Interface edits to an antibody Fv against an Acidobacteriota SLT domain protein

Target: MDSLLKTFNVDQARRNRVAQAIVSSSRKHNVDARLIASVMIVESRGNPFAISHSDAVGIMQIHVPTWAQTLDEEGINLFKIEDNVDFGVRILKHYVEQYGHDEGIKRYNGWNIGDPESAQNAEAYLRKVQRVYLSAIPTQ

Starting Fv: VH: EVQLVESGGGLVQPGGSLRLSCAASGLTISNYAMSWVRQAPGKGLEWVSVFYSGGTTINADSVKGRFTISRDNSKNTLYLQMNSLRAEDTAVYYCARIRKFRDLVVWGQGTTVTVSS VL: DIQMTQSPSSLSASVGDRVTITCRASQSNTLNLNWYQQKPGKAPKLLIYAIESLQSGVPSRFSGSGSGTDFTLTISSLQPEDFAIYYCQEHDLQTQMWTFGPGTKVDIK

In silico complex, binder last:
């Protein structure tokens, strides 16, 4: 875990806390910790204050308009690393279980079937997640 | 057909102010992150400012405190208010639409700002 | 601030040549590296986004690759319309800044 976060320049000051949040959510939700880390690196590179082009917030880039009611009801603080990671893992798990591994990852990106621009972006996103994921696998 | 059309460039004295406009057609700018990028004569590209769809703005260090990006959704128009202009602000100014990978997928034709006494 | 570099700053090549342009990113293992073409008097045009993804409508002779800090744009068979300046660009998700390389001018012999 720590070596992958170091390879992709996750800020040293928060790297241990990020790693612990990923491992904790991985165990809690039974989701591959390396997949969680790979999605996080693509989404924010470990920046808990990341803001996207479309109102996604924090380290796992939670799309606020989609999840606003649930976030409010559960009192989730998206700027807190642990809350953001845990909620992101819940979303990722939902899509991966419903649509399978690769299609679930594309759905995490927000891919809409039938939109050609969305389909191209989803393929590029999946390739980025795979690049990060495979970089953590020992070649020896 | 998506088009971004910049306007409002011209000649201005150092210390002066100018407001650039970027009128969009074929897209609704409130759905996207929008950016200004400039290019000084004979030089490369320099990012200036971004307006994220949710309203957050970020400026490059070179223009921080002097330039303000804004958006008018009813006019589908992006603005750049430039104050305390300097000779080094002389450039062609482009507006652009930003995508998820922070690529600038759509560009306007540019408007020219000249800061000279 | 950390600056990107590009190499070479200019080159001349013949139609049909394979051309390779390199970009050194300011961040190791950046995932947000994009390439643009700018013809004289015109706005830049996106060619490659996210290291290797070809933008819609861009000819397949253009390709991108790289890892670490070193990234390349390749034109497999140079055409007369490829006379332009080529820029790489990165975005740092931590500082939230866009940075462009200084550009590479490609002249047709």
């Amino acid at each position: 875990m720590d070596s992958l976060l170091k390879t992709f320049n996750v800020d040293q000051a928060r790297r241990n806390r990020v790693a612990q949040a990923i491992v904790s959510s991985s165990r809690k939700h039974n989701v591959d910790a390396r997949l969680i880390a790979s999605v996080m690196i693509v989404e924010s590179r470990g920046n808990p204050f990341a803001i996207s082009h479309s109102d996604a917030v924090g380290i796992m880039q939670i799309h606020v308009p989609t999840w606003a009611q649930t976030l409010d009801e559960e009192g989730i603080n998206l700027f807190k690393i642990e809350d953001n990671v845990d909620f992101g893992v819940r979303i990722l798990k939902h899509y991966v279980e419903q649509y399978g591994h690769d299609e679930g990852i594309k759905r995490y990106n927000g891919w809409n079937i039938g939109d050609p621009e969305s389909a191209q972006n989803a393929e590029a996103y999946l390739r980025k997640v795979q690049r990060v994921y495979l970089s953590a696998i020992p070649t020896q | 057909e998506v088009q971004l059309v910049e306007s409002g460039g011209g000649l201005v004295q150092p210390g002066g102010s100018l407001r650039l406009s970027c009128a969009a057609s074929g897209l609704t700018i409130s759905n996207y992150a929008m950016s200004w990028v400039r290019q000084a004569p004979g030089k490369g590209l320099e990012w200036v400012s971004v307006f994220y769809s949710g309203g957050t703005t970020i400026n490059a260090d070179s223009v921080k405190g002097r330039f303000t990006i804004s958006r008018d959704n009813s006019k589908n128009t992006l603005y750049l208010q430039m104050n305390s202009l300097r000779a080094e602000d002389t450039a062609v100014y482009y507006c652009a639409r930003i995508r998820k990978f922070r690529d600038l997928v759509v560009w306007g034709q540019g408007t020219t700002v000249t800061v000279s006494s | 601030d950390i600056q990107m570099t590009q190499s070479p700053s200019s080159l001349s090549a013949s139609v049909g040549d394979r051309v390779t342009i390199t970009c050194r990113a300011s961040q190791s293992n950046t995932l947000n590296l994009n390439w643009y073409q700018q013809k004289p008097g015109k706005a830049p045009k996106l060619l490659i986004y996210a290291i290797e993804s070809l933008q819609s409508g861009v000819p397949s002779r253009f390709s991108g690759s790289g890892s670490g800090t070193d990234f390349t744009l390749t034109i497999s068979s140079l055409q007369p319309e490829d006379f332009a300046i080529y820029y790489c660009q990165e975005h740092d998700l931590q500082t939230q800044m866009w940075t462009f390389g200084p550009g590479t001018k490609v002249d047709i012999k």

The target was a transglycosylase SLT domain-containing protein from an Acidobacteriota bacterium, possibly a single domain of it. The site comprised a helical face from E117 to V132, a mostly looped stretch from V42 to D55, and a patch around F8. The heavy chain started against H53 and the E117 end of the helical face, and the light chain against F8, R45, K128 and R131.

Binder residues carry H: or L: for the heavy or light chain, target residues have no prefix, and numbering is sequential along each chain. All structures and binding effects were computed, not measured.

The first mutant carried L:A50Y/L:I51S, and its predicted affinity fell steeply. In the starting design these CDR-L2 residues lay against the helical face, L:A50 touching K128 and hydrogen bonding to it through its backbone, and L:I51 resting on R131. The mutant could not be placed reliably. Tyrosine may have crowded K128, or serine may have left R131 uncovered, but the effects were not separable.

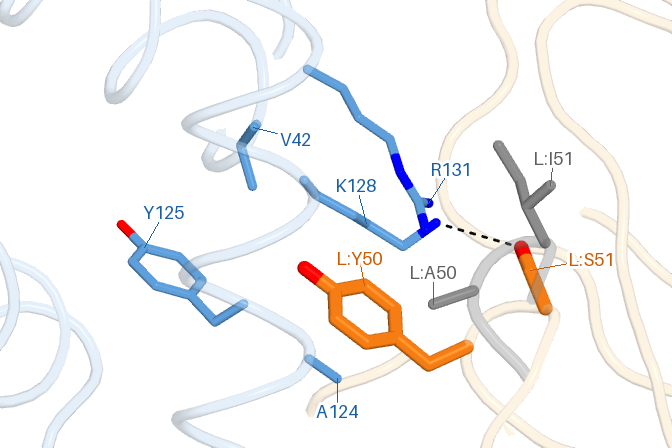
L:A50Y/L:I51S beside V42, A124, Y125, K128 and R131, with old side chains gray, new ones orange and target residues blue. Here and below, any dashes link polar atoms that lie close in one sampled model; the discussion ignores those that don't recur across predictions.

H:R99K/L:E52Y greatly weakened predicted binding. H:R99 in CDR-H3 had formed a salt bridge with E117, and L:E52 in CDR-L2 had bridged K128 and R131. No trustworthy complex emerged. Lysine kept its position positive while tyrosine removed a charge, making L:E52Y the likelier cause, although this pair could not establish that.

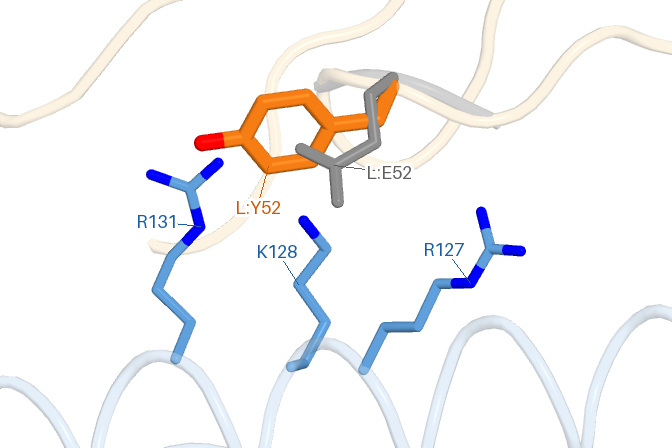
L:E52Y laid onto the earlier design's pose, with R127, K128 and R131.

The L:I51Q/L:Q94N mutant was expected to bind far worse. It put a polar amide where isoleucine had met R131, and shortened the CDR-L3 side chain that hydrogen bonded to the R45 backbone. Its binding geometry was uncertain, and either change could have been responsible.

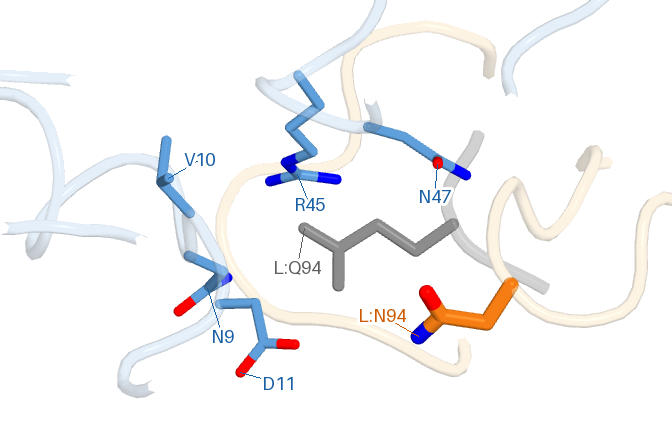
L:Q94N with N9, V10, D11, R45 and N47.

After L:I51V alone, modelled binding dropped sharply below that of the current lead, still the starting design. Valine is just one carbon smaller than isoleucine, yet the model no longer settled on a pose. The contact with R131 may have needed that extra nonpolar reach, though the size of the loss was hard to explain from this contact alone.

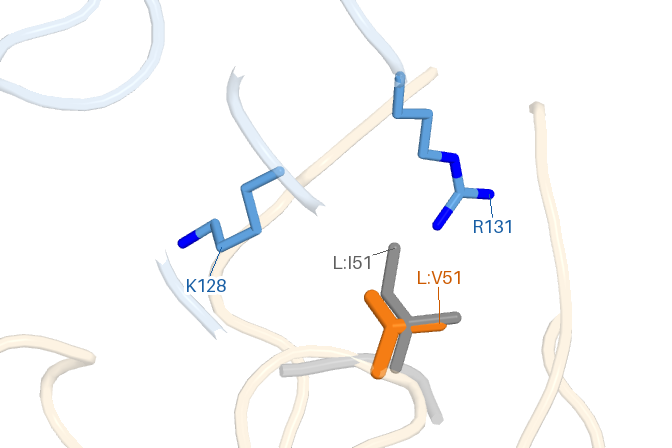
L:I51V with K128 and R131.

With H:Y32M in CDR-H1, predicted affinity held steady. The tyrosine had only grazed H53, and methionine made no consistent contact with the target. The ring apparently contributed little, and the edit was not kept.

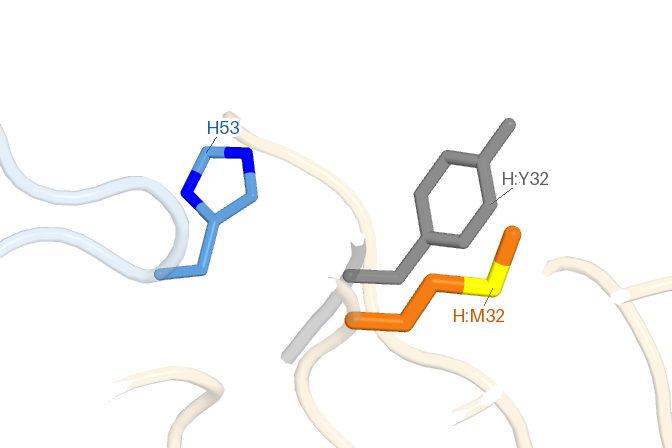
H:Y32M with H53.

L:T30Q had no appreciable effect on computed binding. Threonine and glutamine both just brushed R45 from CDR-L1, so the longer polar side chain found no new partner. The current lead stayed unchanged.

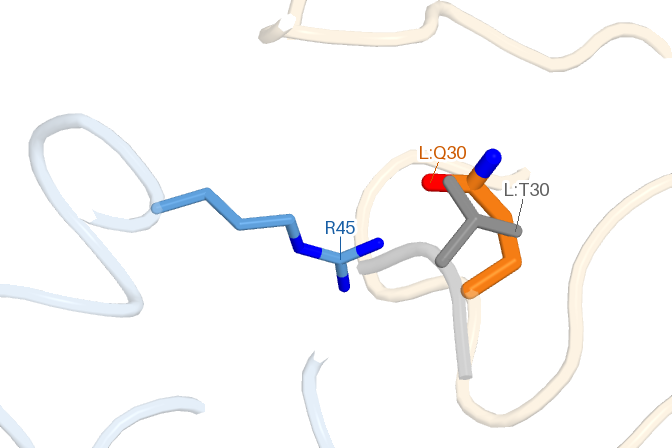
L:T30Q with R45.

For the L:N29P mutant, the predicted interface was much poorer. This CDR-L1 asparagine had hydrogen bonded to the T7 backbone, leaned on F8 and used its own backbone to bond with R45. The mutant had no dependable pose. Proline lacks both the side-chain amide and a backbone NH, and it restricts loop shape, any of which could have undone those contacts.

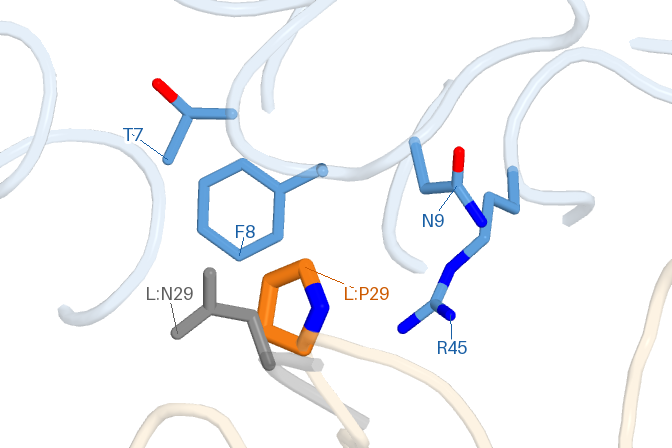
L:N29P with T7, F8, N9 and R45.

Per the model, L:E52M moved binding far below the current lead. Methionine is about as long as glutamate but cannot form its salt bridges with K128 and R131, and the complex was again poorly defined. This single edit, consistent with the earlier tyrosine mutant, suggested that the basic patch favored a negative charge here.

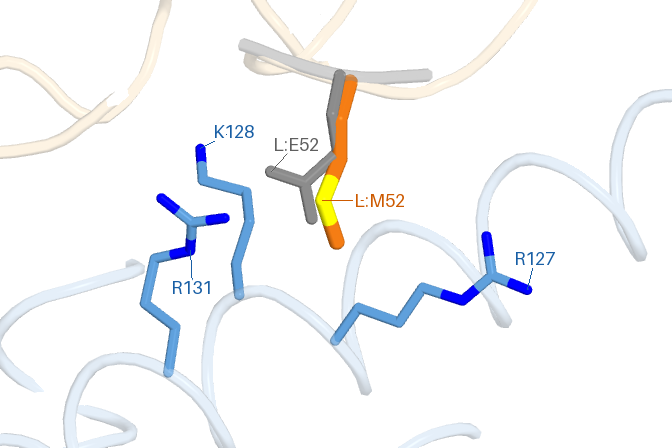
L:E52M with R127, K128 and R131.

The binder next received L:I51L/L:Q94G, and its expected affinity fell heavily. Leucine preserved the size and nonpolar character of the residue facing R131, whereas glycine removed the side chain that bonded to the R45 backbone and could have loosened CDR-L3. No credible pose was found, and this mutant alone could not apportion the loss.

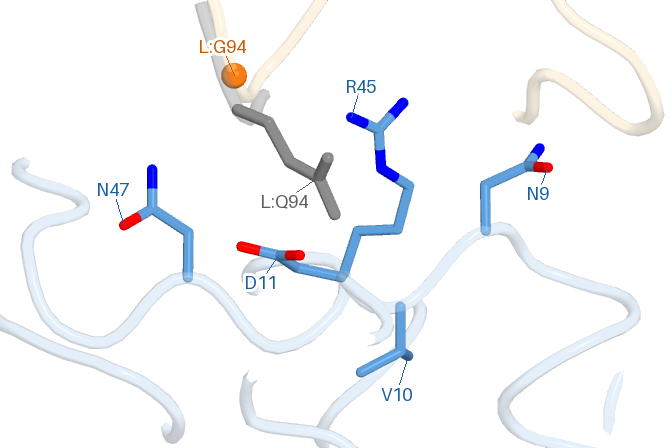
L:Q94G with N9, V10, D11, R45 and N47.

H:G54K/L:I51L improved predicted binding and became the current lead. In CDR-H2, the glycine's backbone hydrogen bond to D55 gave way to a lysine lying against that residue. The charges were complementary, although no salt bridge appeared. L:L51 kept the contact with R131. Meanwhile the target's I51 gained contacts with H:Y52 and L:Q96, and a backbone hydrogen bond with H:R102. Neither edit could be credited alone, but leucine was evidently acceptable here, which pointed to L:Q94G as the problem in the preceding mutant.

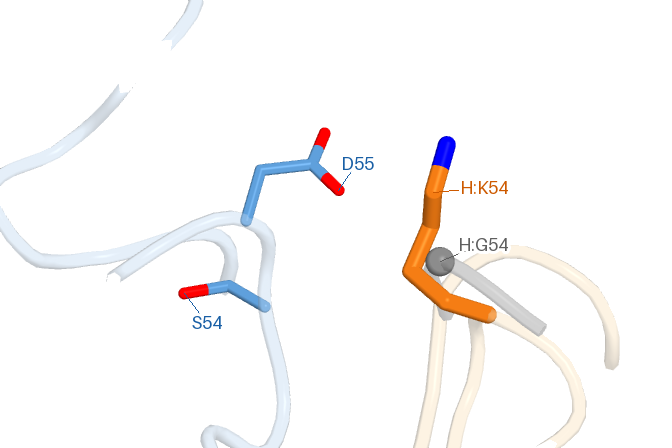
H:G54K with S54 and D55.

The H:F101H mutant was modelled to bind better still and took over as the current lead. The CDR-H3 phenylalanine had nestled among N121, A124, Y125 and K128. Histidine stayed against the last three and added hydrogen bonds to the N121 backbone and to K128, so a polar ring seemed to suit this partly polar surface. The gain came even though H:K100 lost its salt bridge with E43 and its contact with Y125, and L:L31 lost a backbone hydrogen bond to K128.

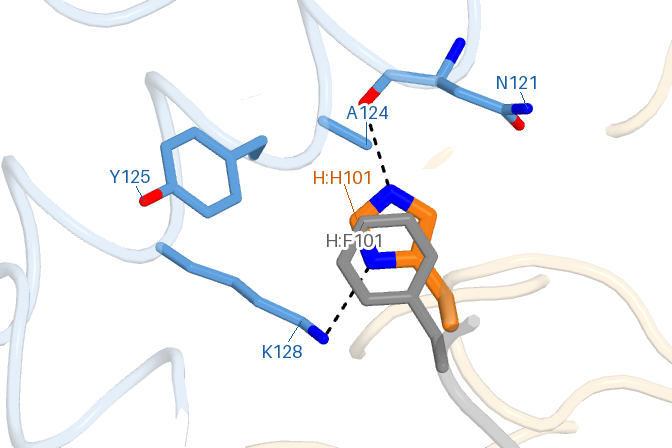
H:F101H with N121, A124, Y125 and K128.

Following L:Y49A, computed binding moved downward from the current lead. This framework tyrosine had covered A124, and alanine no longer held any contact with the target. H:K100 recovered its contacts with E43 and Y125, and H:R99 gained a hydrogen bond to Q120, but these apparently did not make up for the missing ring. Tyrosine was retained.

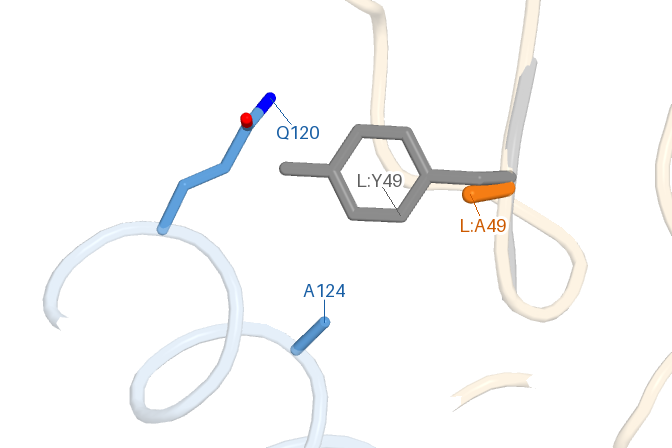
L:Y49A with Q120 and A124.

When L:H91Y was introduced in CDR-L3, predicted affinity stayed about level. Neither residue engaged the target consistently. Elsewhere H:Y52 gained contact with S52 and L:L31 regained its bond to K128, while H:T56 and L:Q96 left the target's I51. These shifts brought no net benefit, and the edit was dropped.

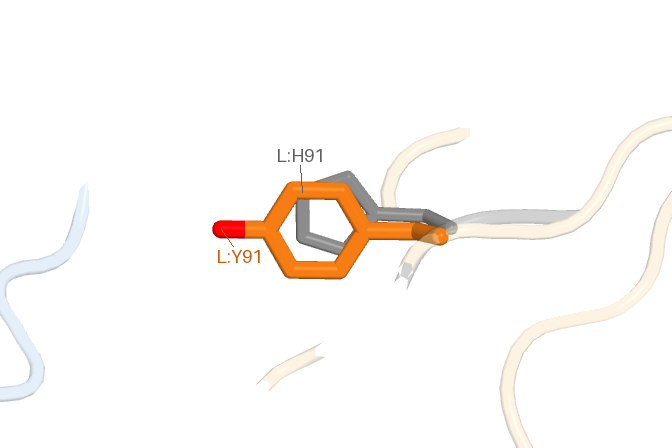
L:H91Y, with no target residue near enough to draw.

H:I98V left modelled binding essentially unchanged and was also set aside. Neither side chain at this CDR-H3 position made lasting contact with the target. H:Y52, H:T56 and L:Q96 all lost touch with the target's I51 at no evident cost, suggesting that those contacts were dispensable.

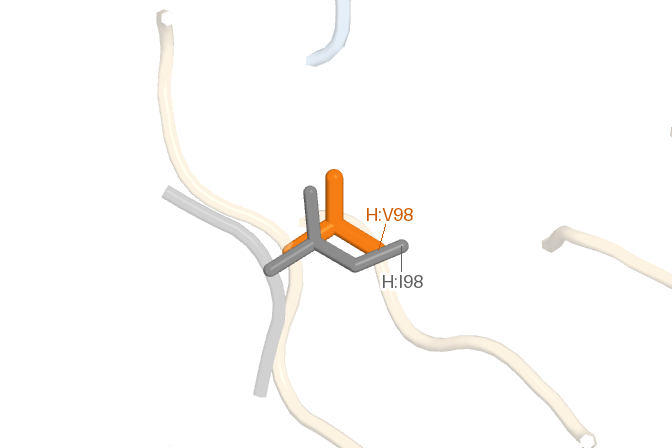
H:I98V, with no target residue near enough to draw.

The H:R102Y mutant was predicted to bind better and became the current lead. The CDR-H3 arginine had by then only skimmed the target's I51 and H53, whereas tyrosine settled against H53, plausibly because a flat ring suited the imidazole better than a flexible charged chain. H:Y52 gained contact with S52, and L:L31 restored its backbone bond to K128. The contacts of H:Y52, H:T56 and L:Q96 with I51 again disappeared.

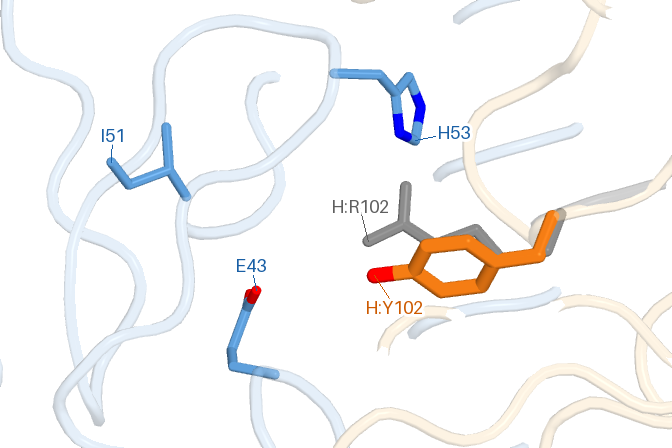
H:R102Y with E43, I51 and H53.

The best design overall carried H:G54K/H:F101H/H:R102Y/L:I51L. It was predicted to bind far better than the starting Fv, with a confidently modelled interface.

Final Fv: VH: EVQLVESGGGLVQPGGSLRLSCAASGLTISNYAMSWVRQAPGKGLEWVSVFYSKGTTINADSVKGRFTISRDNSKNTLYLQMNSLRAEDTAVYYCARIRKHYDLVVWGQGTTVTVSS VL: DIQMTQSPSSLSASVGDRVTITCRASQSNTLNLNWYQQKPGKAPKLLIYALESLQSGVPSRFSGSGSGTDFTLTISSLQPEDFAIYYCQEHDLQTQMWTFGPGTKVDIK

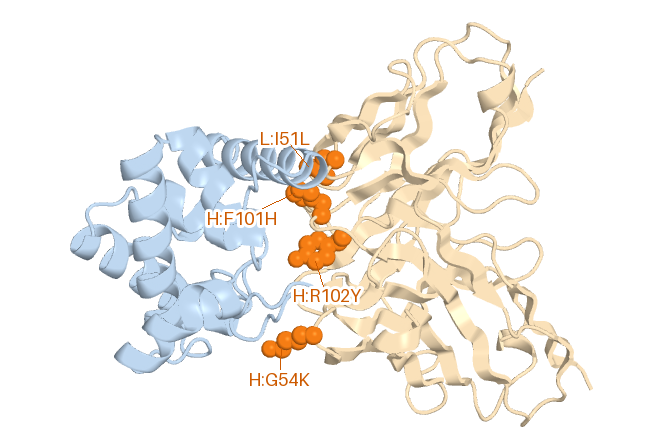
The final complex, with the target pale blue, the binder pale orange and side chains that differ from the start shown as orange spheres.

For this target, the predictions favored close cover of the helical face: a ring able to hydrogen bond at H:101, tyrosine at L:49 over A124, and leucine or isoleucine at L:51 against R131. They also favored glutamate at L:52, although its salt bridges were not among the final design's contacts. H:R97 and H:R99 paired with E117 and L:L31 lay against V42, K128 and V132, but none was tested alone. Around H53, they favored tyrosine at H:102 alongside the existing H:Y52, with lysine at H:54 beside D55 supported only as part of a pair. Asparagine at L:29 and, less directly, glutamine at L:94 appeared worth keeping for their hydrogen bonds to the target backbone.

The predictions argued against shrinking L:49 or L:51, neutralizing L:52, placing proline at L:29 and probably shortening L:94. The edits tried at H:32, H:98, L:30 and L:91, which had little or no contact with the target, made no appreciable difference.